Side chain swaps in a minibinder against a MarR family regulator

The target is a MarR family DNA-binding transcriptional regulator from Carnobacterium, or possibly one domain of it: MFFDEECNKKEIGMEIRKLTNFIHRNIESRKIEDKGFPMTKMHAMILGYLNKFKDEEICQKDIEKKFSMRRSTTSKMLKNMEEKGLIERVSIERDARVKKLQLSKKGKSLVEEVSKEFQRIENLLSEGLTEEEIEQFFATLDKMQQNMLKDID

The starting design is a minibinder of 76 residues: SETERLFEELDRAEGGERAAAYYRARNYILSIEPPPELRFIQLLFALMPDPPVDSDESLGFAMFVLFLILDAERAQ

The two are predicted to dock like this:
Amino acid sequence: MFFDEECNKKEIGMEIRKLTNFIHRNIESRKIEDKGFPMTKMHAMILGYLNKFKDEEICQKDIEKKFSMRRSTTSKMLKNMEEKGLIERVSIERDARVKKLQLSKKGKSLVEEVSKEFQRIENLLSEGLTEEEIEQFFATLDKMQQNMLKDID
Amino acid sequence: SETERLFEELDRAEGGERAAAYYRARNYILSIEPPPELRFIQLLFALMPDPPVDSDESLGFAMFVLFLILDAERAQ
Repeated sequence: MFFDEECNKKEIGMEIRKLTNFIHRNIESRKIEDKGFPMTKMHAMILGYLNKFKDEEICQKDIEKKFSMRRSTTSKMLKNMEEKGLIERVSIERDARVKKLQLSKKGKSLVEEVSKEFQRIENLLSEGLTEEEIEQFFATLDKMQQNMLKDID
Repeated sequence: SETERLFEELDRAEGGERAAAYYRARNYILSIEPPPELRFIQLLFALMPDPPVDSDESLGFAMFVLFLILDAERAQ
């Protein structure tokens, strides 16, 4: 077993934690506000949500209700995003006094830049790996995840 | 469901219990196979830097994501 050996062996759990840390450090090192990476996590999550569900009529009250966020906090956040030109409020057809939220052109562009950043990380992680190595890596990870899930029950 | 339980736990958490409630929710959110429409949001949650773990922002993030998971589960 791996604890029967006398040398400094790598531990799977520590290597996974180290890789996660390197990913975070890589993202932080870019400091890419000029390249469209979101300034806050909350802004990015709201933009991603609006982008994914753009075919739905999402109003401010829906965000307040669905997310159990404090109304004043939600209102301030959305107002700030609107002032920064990231989202827009548009009247709905059936009632001009009701406004839905949607991404502005700038907001859509920012979501695209965040998506490109995620793709860049994936490309860096896979660089120099064969298709077979990647397939085996996923199979190995799946085994480890199943081992952890089975033990939790 | 576990999603509902964690959401309620976050909503009720006060003082020293806030960080623990956040970590339990975070561990859950990062361990599930998300509804396909929420994959990008899960990646944002996983990869972007966290504010202080016991802050209103952090608990709000976790509750936000849990509610989206609940909403997607009910729509199925």

The site is mostly helical. Target residues A44, M45, G48, Y49, V114 and F118 form a largely nonpolar surface, bordered by lysines K41, K52 and K66. The binder covers it with helix 3, the following loop and helix 4. All structures and binding effects described here are computed, and none has been measured.

Each candidate is made from the running best, initially the starting design, and compared with it. Swaps always refer to binder residues.

The first candidate, I41V, is predicted to weaken binding. Binder I41, in helix 3, only grazes target M45, G48 and Y49. Valine is a carbon shorter and may lose even that touch, but the candidate cannot be placed reliably on the target, so its contacts are unknown.

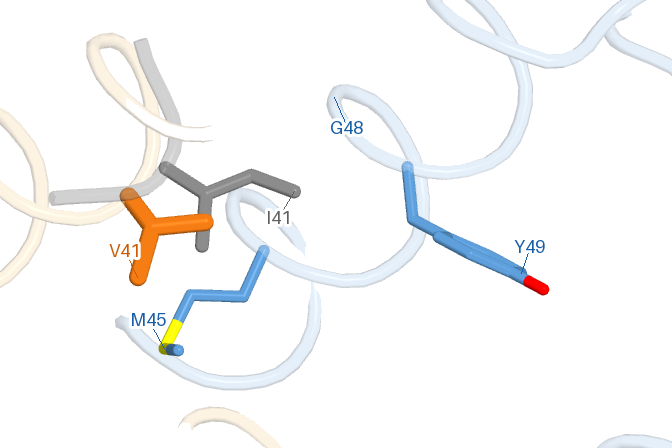
I41V laid onto the earlier pose near target M45, G48 and Y49, with the old side chain gray, the new one orange and target residues blue. Here and below, any dashes link polar atoms that lie close in one sampled model; the description keeps to bonds found in a majority of the models.

Combining L44H, F45M and D71H is predicted to impair binding. In helix 3, binder L44 rests against target A44, M45 and F118, and binder F45 makes a backbone hydrogen bond to target K41. Binder D71, in helix 4, brushes target K66. A polar histidine on the nonpolar patch is a plausible cost, though the modelled complex is uncertain and the swaps cannot be separated.

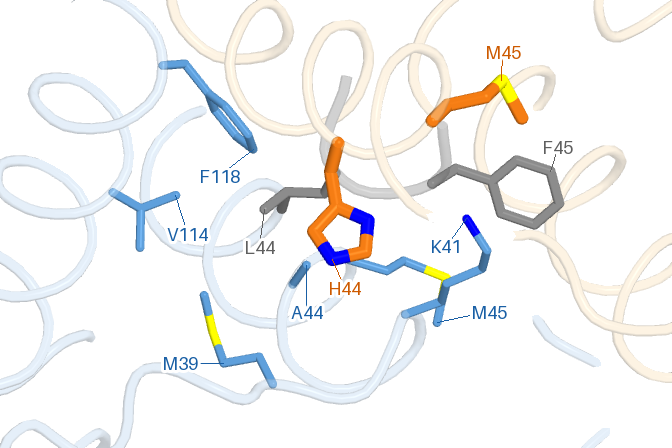
L44H and F45M with target K41, A44, M45 and F118.

With P36Y, A46S and M48I, the prediction is weaker binding. Binder P36, in helix 3, has no lasting target contact, while binder A46 makes a backbone hydrogen bond to target H24. The binder's loop residue M48 lies against target K41 and A44, with a backbone hydrogen bond to that lysine. Branched isoleucine may fit there less easily than flexible methionine, but no dependable pose is available to check.

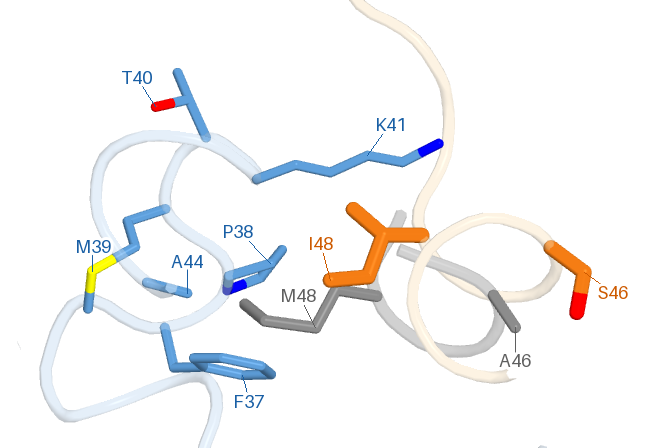
M48I and A46S with target F37, M39, K41 and A44.

F64Y, in helix 4, is predicted to weaken binding. The original ring nestles against target M45, Y49 and F67. Tyrosine adds a hydroxyl that needs room and a hydrogen bond partner, which these neighbors may not provide. Where the new ring settles is unresolved.

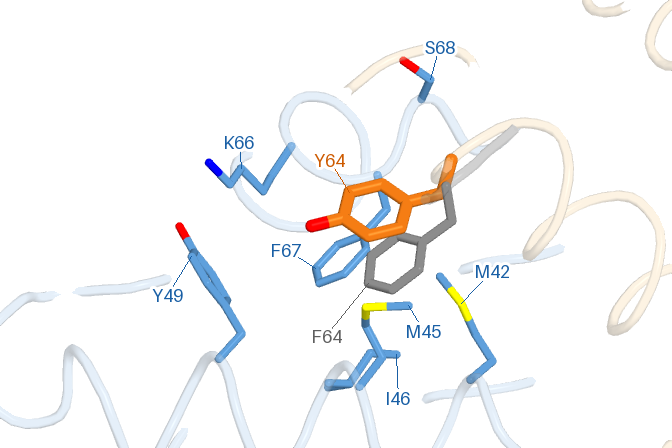
F64Y with target M45, Y49, K66 and F67.

Together, L38M, F40Y and M48K are predicted to impair binding severely. In helix 3, binder L38 meets target F53, and binder F40 lies among target G48, V111, V114, S115 and F118. The swaps add a hydroxyl to that mostly nonpolar patch and put a positive charge near target K41. Either could hurt, although the candidate has no trustworthy placement.

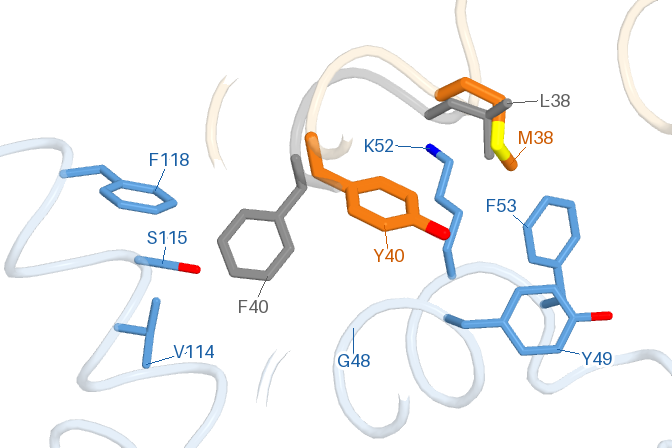
F40Y and L38M laid onto the earlier pose, with target G48, F53, V114 and F118.

On its own, M48Y is predicted to weaken binding. Methionine can bend alongside target K41 and A44, whereas tyrosine brings a broad, rigid ring. The loop may need that flexibility to keep its backbone hydrogen bond, but the new geometry is too uncertain to tell.

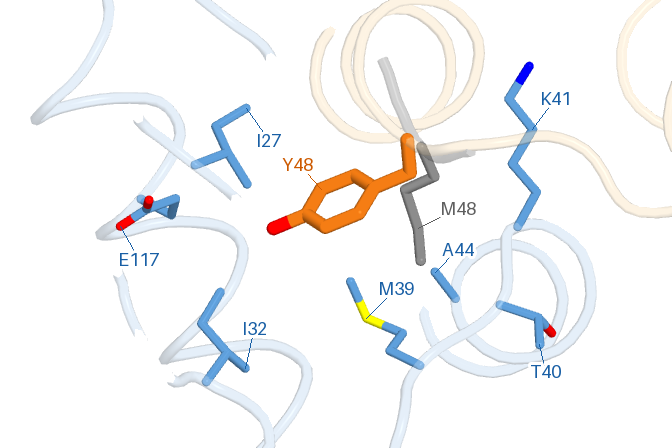
M48Y with target M39, T40, K41 and A44.

For I41W, binding is predicted to weaken sharply. The largest side chain replaces one in light contact with target M45, G48 and Y49, and no clear binding mode emerges. Since valine also fares poorly, a reasonable inference is that this position needs some reach but cannot house tryptophan's double ring.

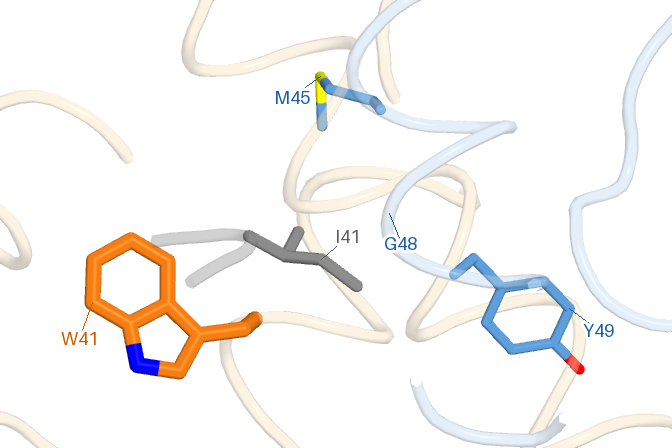
I41W laid onto the earlier pose beside target M45, G48 and Y49.

F40Y alone is predicted to impair binding. Its new contacts are unresolved, but the hydroxyl probably suits the surface around target V114 and F118 poorly. The setback is smaller than when L38M and M48K accompany it, suggesting that at least one of those adds its own cost.

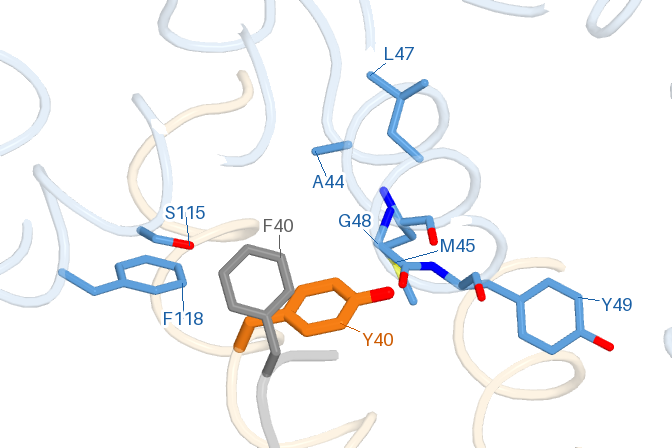
F40Y laid onto the earlier pose, with target A44, G48, S115 and F118.

The candidate carrying A46S, M63Y and F67I is predicted to weaken binding greatly. Binder A46 has its backbone bond to target H24, while in helix 4, binder M63 skims target S68 and binder F67 leans on target K66. The swaps add bulk at one spot and remove a flat ring at another. Without a reliable complex, the loss cannot be assigned to any one of them.

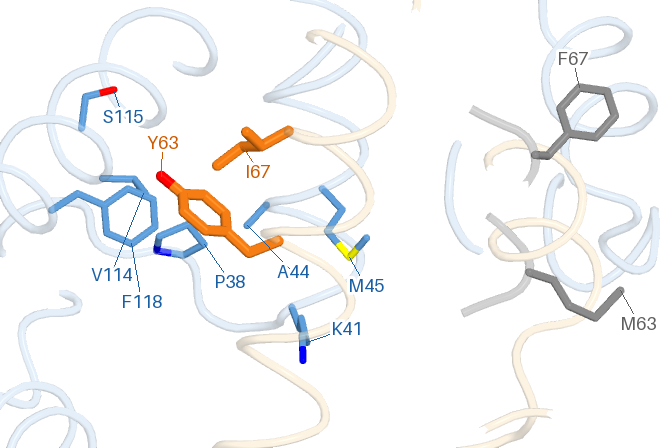
M63Y and F67I laid onto the earlier pose, with target K41, A44, M45 and F118.

L44V is predicted to strengthen binding greatly, and this candidate becomes the running best. Valine touches target A44, M45 and F118, just as leucine does. Elsewhere, binder F45 gains contact with target M45 and binder L68 with target K66, while binder F40 loses target S115. A shorter side chain may let both helices settle more snugly. Unlike the histidine tried earlier, valine also keeps this patch nonpolar.

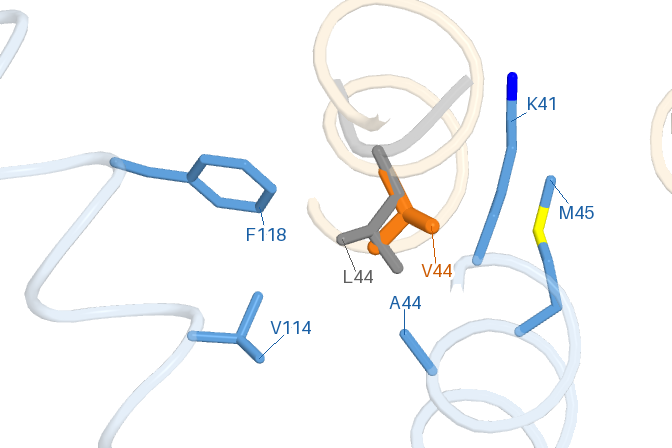
L44V with target K41, A44, M45 and F118.

Adding F7I is predicted to improve binding, so it is carried forward with L44V. Binder F7, in helix 1, has only a glancing contact with target S68, and isoleucine makes no consistent contact at all. The interface contacts do not explain the gain.

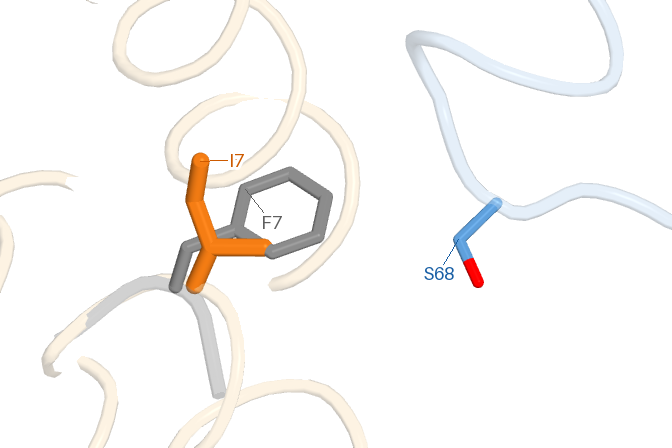
F7I with target S68.

E57R is predicted to impair binding severely. In the running best, binder E57 in helix 4 lies against target M42. Arginine reverses the charge and may be repelled by nearby target K41, an inference that stays tentative because the candidate finds no well-defined position.

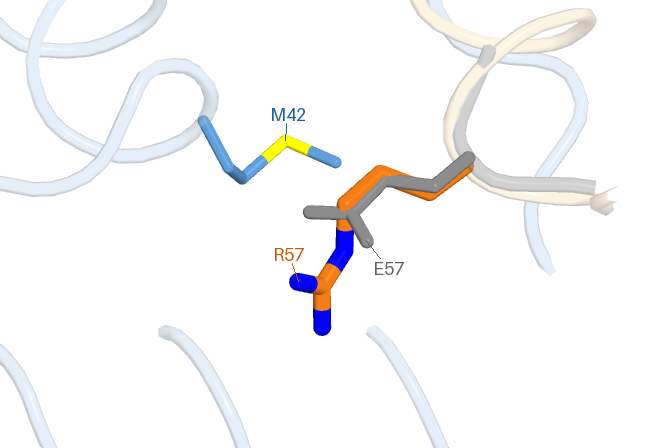
E57R laid onto the earlier pose beside target M42.

Applied to the current running best, F64Y is predicted to weaken binding greatly. Tyrosine keeps the contacts with target M45, Y49, K66 and F67, including a hydrogen bond between its backbone and that of target K66. However, binder I41 and L68 both lose target Y49, target F53 trades binder L38 for L68, and binder F40 regains target S115. The hydroxyl seems to disturb the surrounding packing, so a residue can keep its own partners and still be costly.

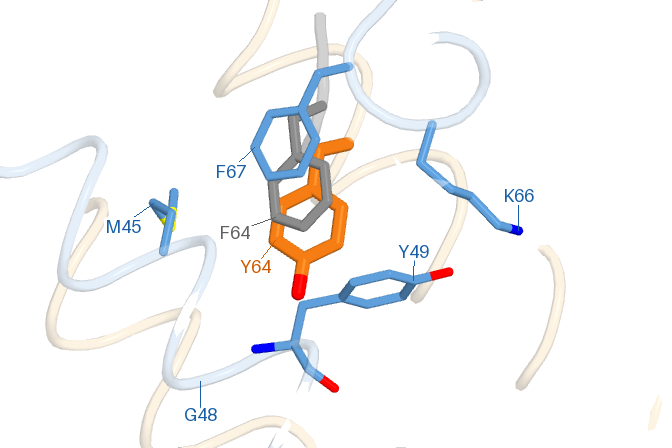
F64Y with target M45, G48, Y49, K66 and F67.

When L47F, F61L and F64Y come together, binding is predicted to be much weaker. Binder F47, in helix 3, keeps target F118 and also reaches target I23. In helix 4, binder L61 loses target F67, and binder Y64 loses the backbone bond to target K66. Elsewhere, binder I41 and M48 gain target M45 and M39 respectively, but binder L38 and F40 lose target F53 and F118. F64Y is costly enough alone that the other swaps are hard to judge.

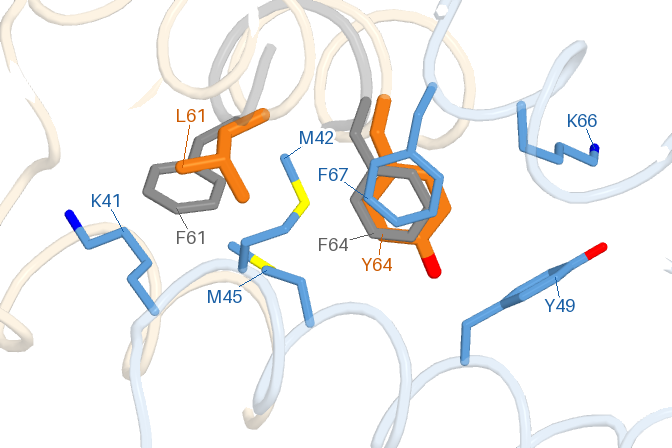
F64Y and F61L with target M42, M45, Y49, K66 and F67.

The combination of I41F, F61E and M63A is predicted to strengthen binding, and all three join the running best. Binder F41 keeps target G48 and Y49 and extends to target K52, perhaps offering reach without tryptophan's bulk. Binder E61 gives up target F67 but stays against target K41, M42 and M45, adding a hydrogen bond to the backbone of M42. Its negative charge may also suit the lysine.

Meanwhile, the small binder A63 only brushes target K66, F67 and S68, where methionine rested against the serine. Binder V44 gains target K41 and binder M48 gains target M39 and F118, while binder L38 loses target F53 and binder F40 loses target G48. No candidate isolates these swaps, so the credit belongs to the set.

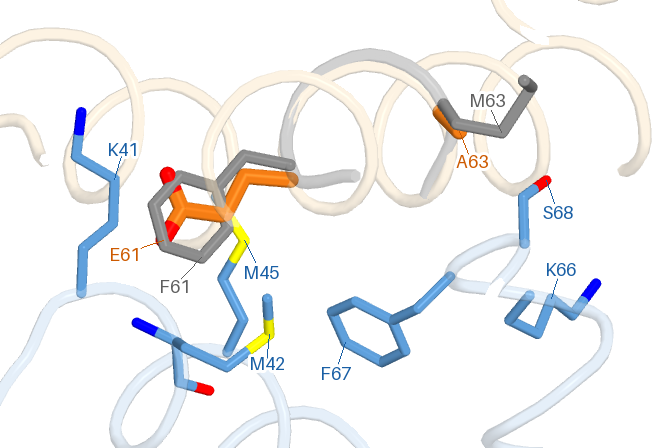
F61E and M63A with target K41, M42, M45, F67 and S68.

D56E is predicted to impair binding sharply. Binder D56, in helix 4, has no persistent target contact, and glutamate keeps its charge while adding just one carbon. The candidate cannot be positioned with confidence, and the contacts offer no explanation for so large an effect.

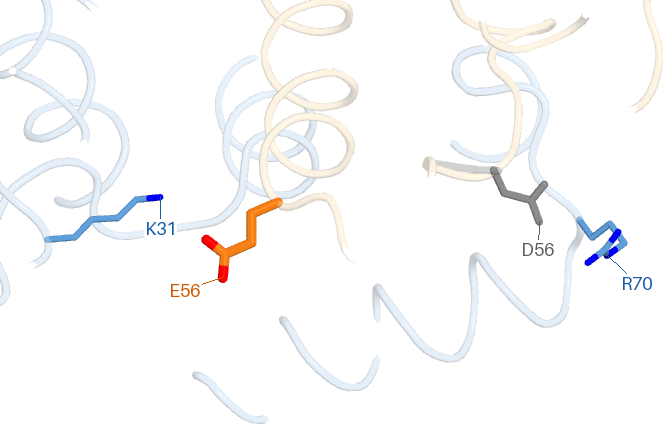
D56E laid onto the earlier pose, with target K31 and R70.

With F67I alone, binding is predicted to weaken. Both the old and new binder side chains touch target K66. A flat ring may cover the lysine's long hydrocarbon stem better than isoleucine does, though the unchanged contact cannot establish that.

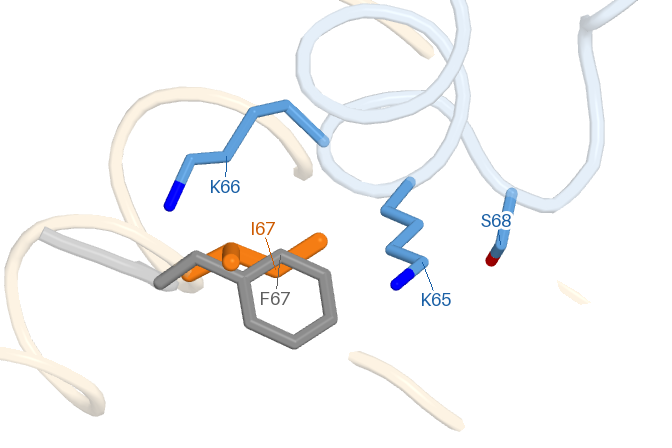
F67I with target K65, K66 and S68.

M48F is predicted to impair binding. Phenylalanine retains methionine's contacts with target F37, M39, K41, A44 and F118 and adds target T40 and V114, while binder F40 regains target G48. Yet the loop's backbone hydrogen bond to target K41 disappears. That bond and a pliable side chain may matter more than extra contact, which would also fit the result for M48Y.

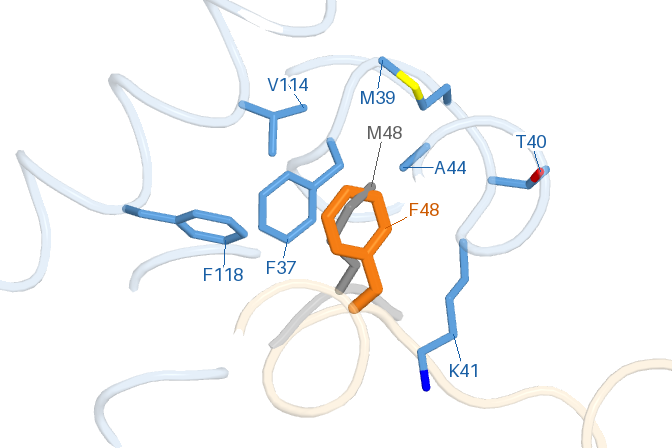
M48F with target F37, M39, T40, K41, V114 and F118.

The best design overall carries F7I, I41F, L44V, F61E and M63A. It has a confidently modelled interface and is predicted to bind far more strongly than the starting design.

Its sequence is: SETERLIEELDRAEGGERAAAYYRARNYILSIEPPPELRFFQLVFALMPDPPVDSDESLGEAAFVLFLILDAERAQ

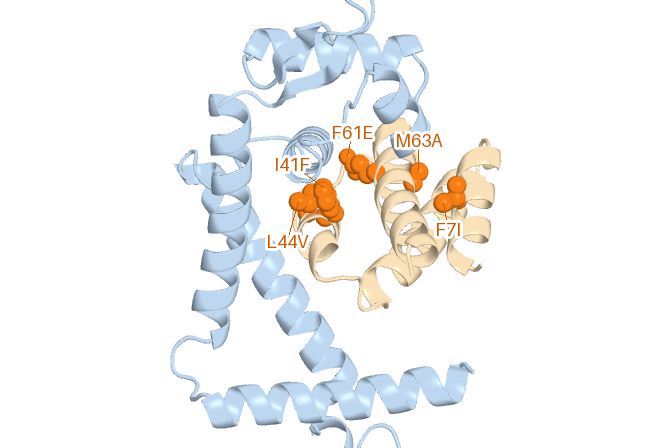
The whole final complex, with the target pale blue, the binder pale orange and the side chains that differ from the start as orange spheres.

Against this target, the predictions favor a closely fitted nonpolar face on binder helix 3. A small hydrophobic valine at position 44, facing target A44, M45 and F118, gives the clearest single gain. Around it, binder F40 covers target V111, V114 and F118, and binder L43 and L47 also meet F118. The loop does best with flexible M48 and its backbone bond to target K41. On helix 4, the predictions favor phenylalanine at both 64, against target M45 and Y49, and 67, against target K66.

At the edges, the favored design pairs acids with lysines, with salt bridges from binder D50 to target K41 and from binder D71 to target K66. Binder E57 and E61 sit by target M42. Binder F41, E61 and A63 are supported only as a group, and the preferences for binder I7 and D56 remain unexplained.

The predictions argue against tyrosine at binder positions 40 and 64, aromatic rings at 48, valine or tryptophan at 41, arginine at 57 and isoleucine at 67. They favor side chains that fit while preserving the neighboring packing and backbone hydrogen bonds, even where a larger one would touch more of the target.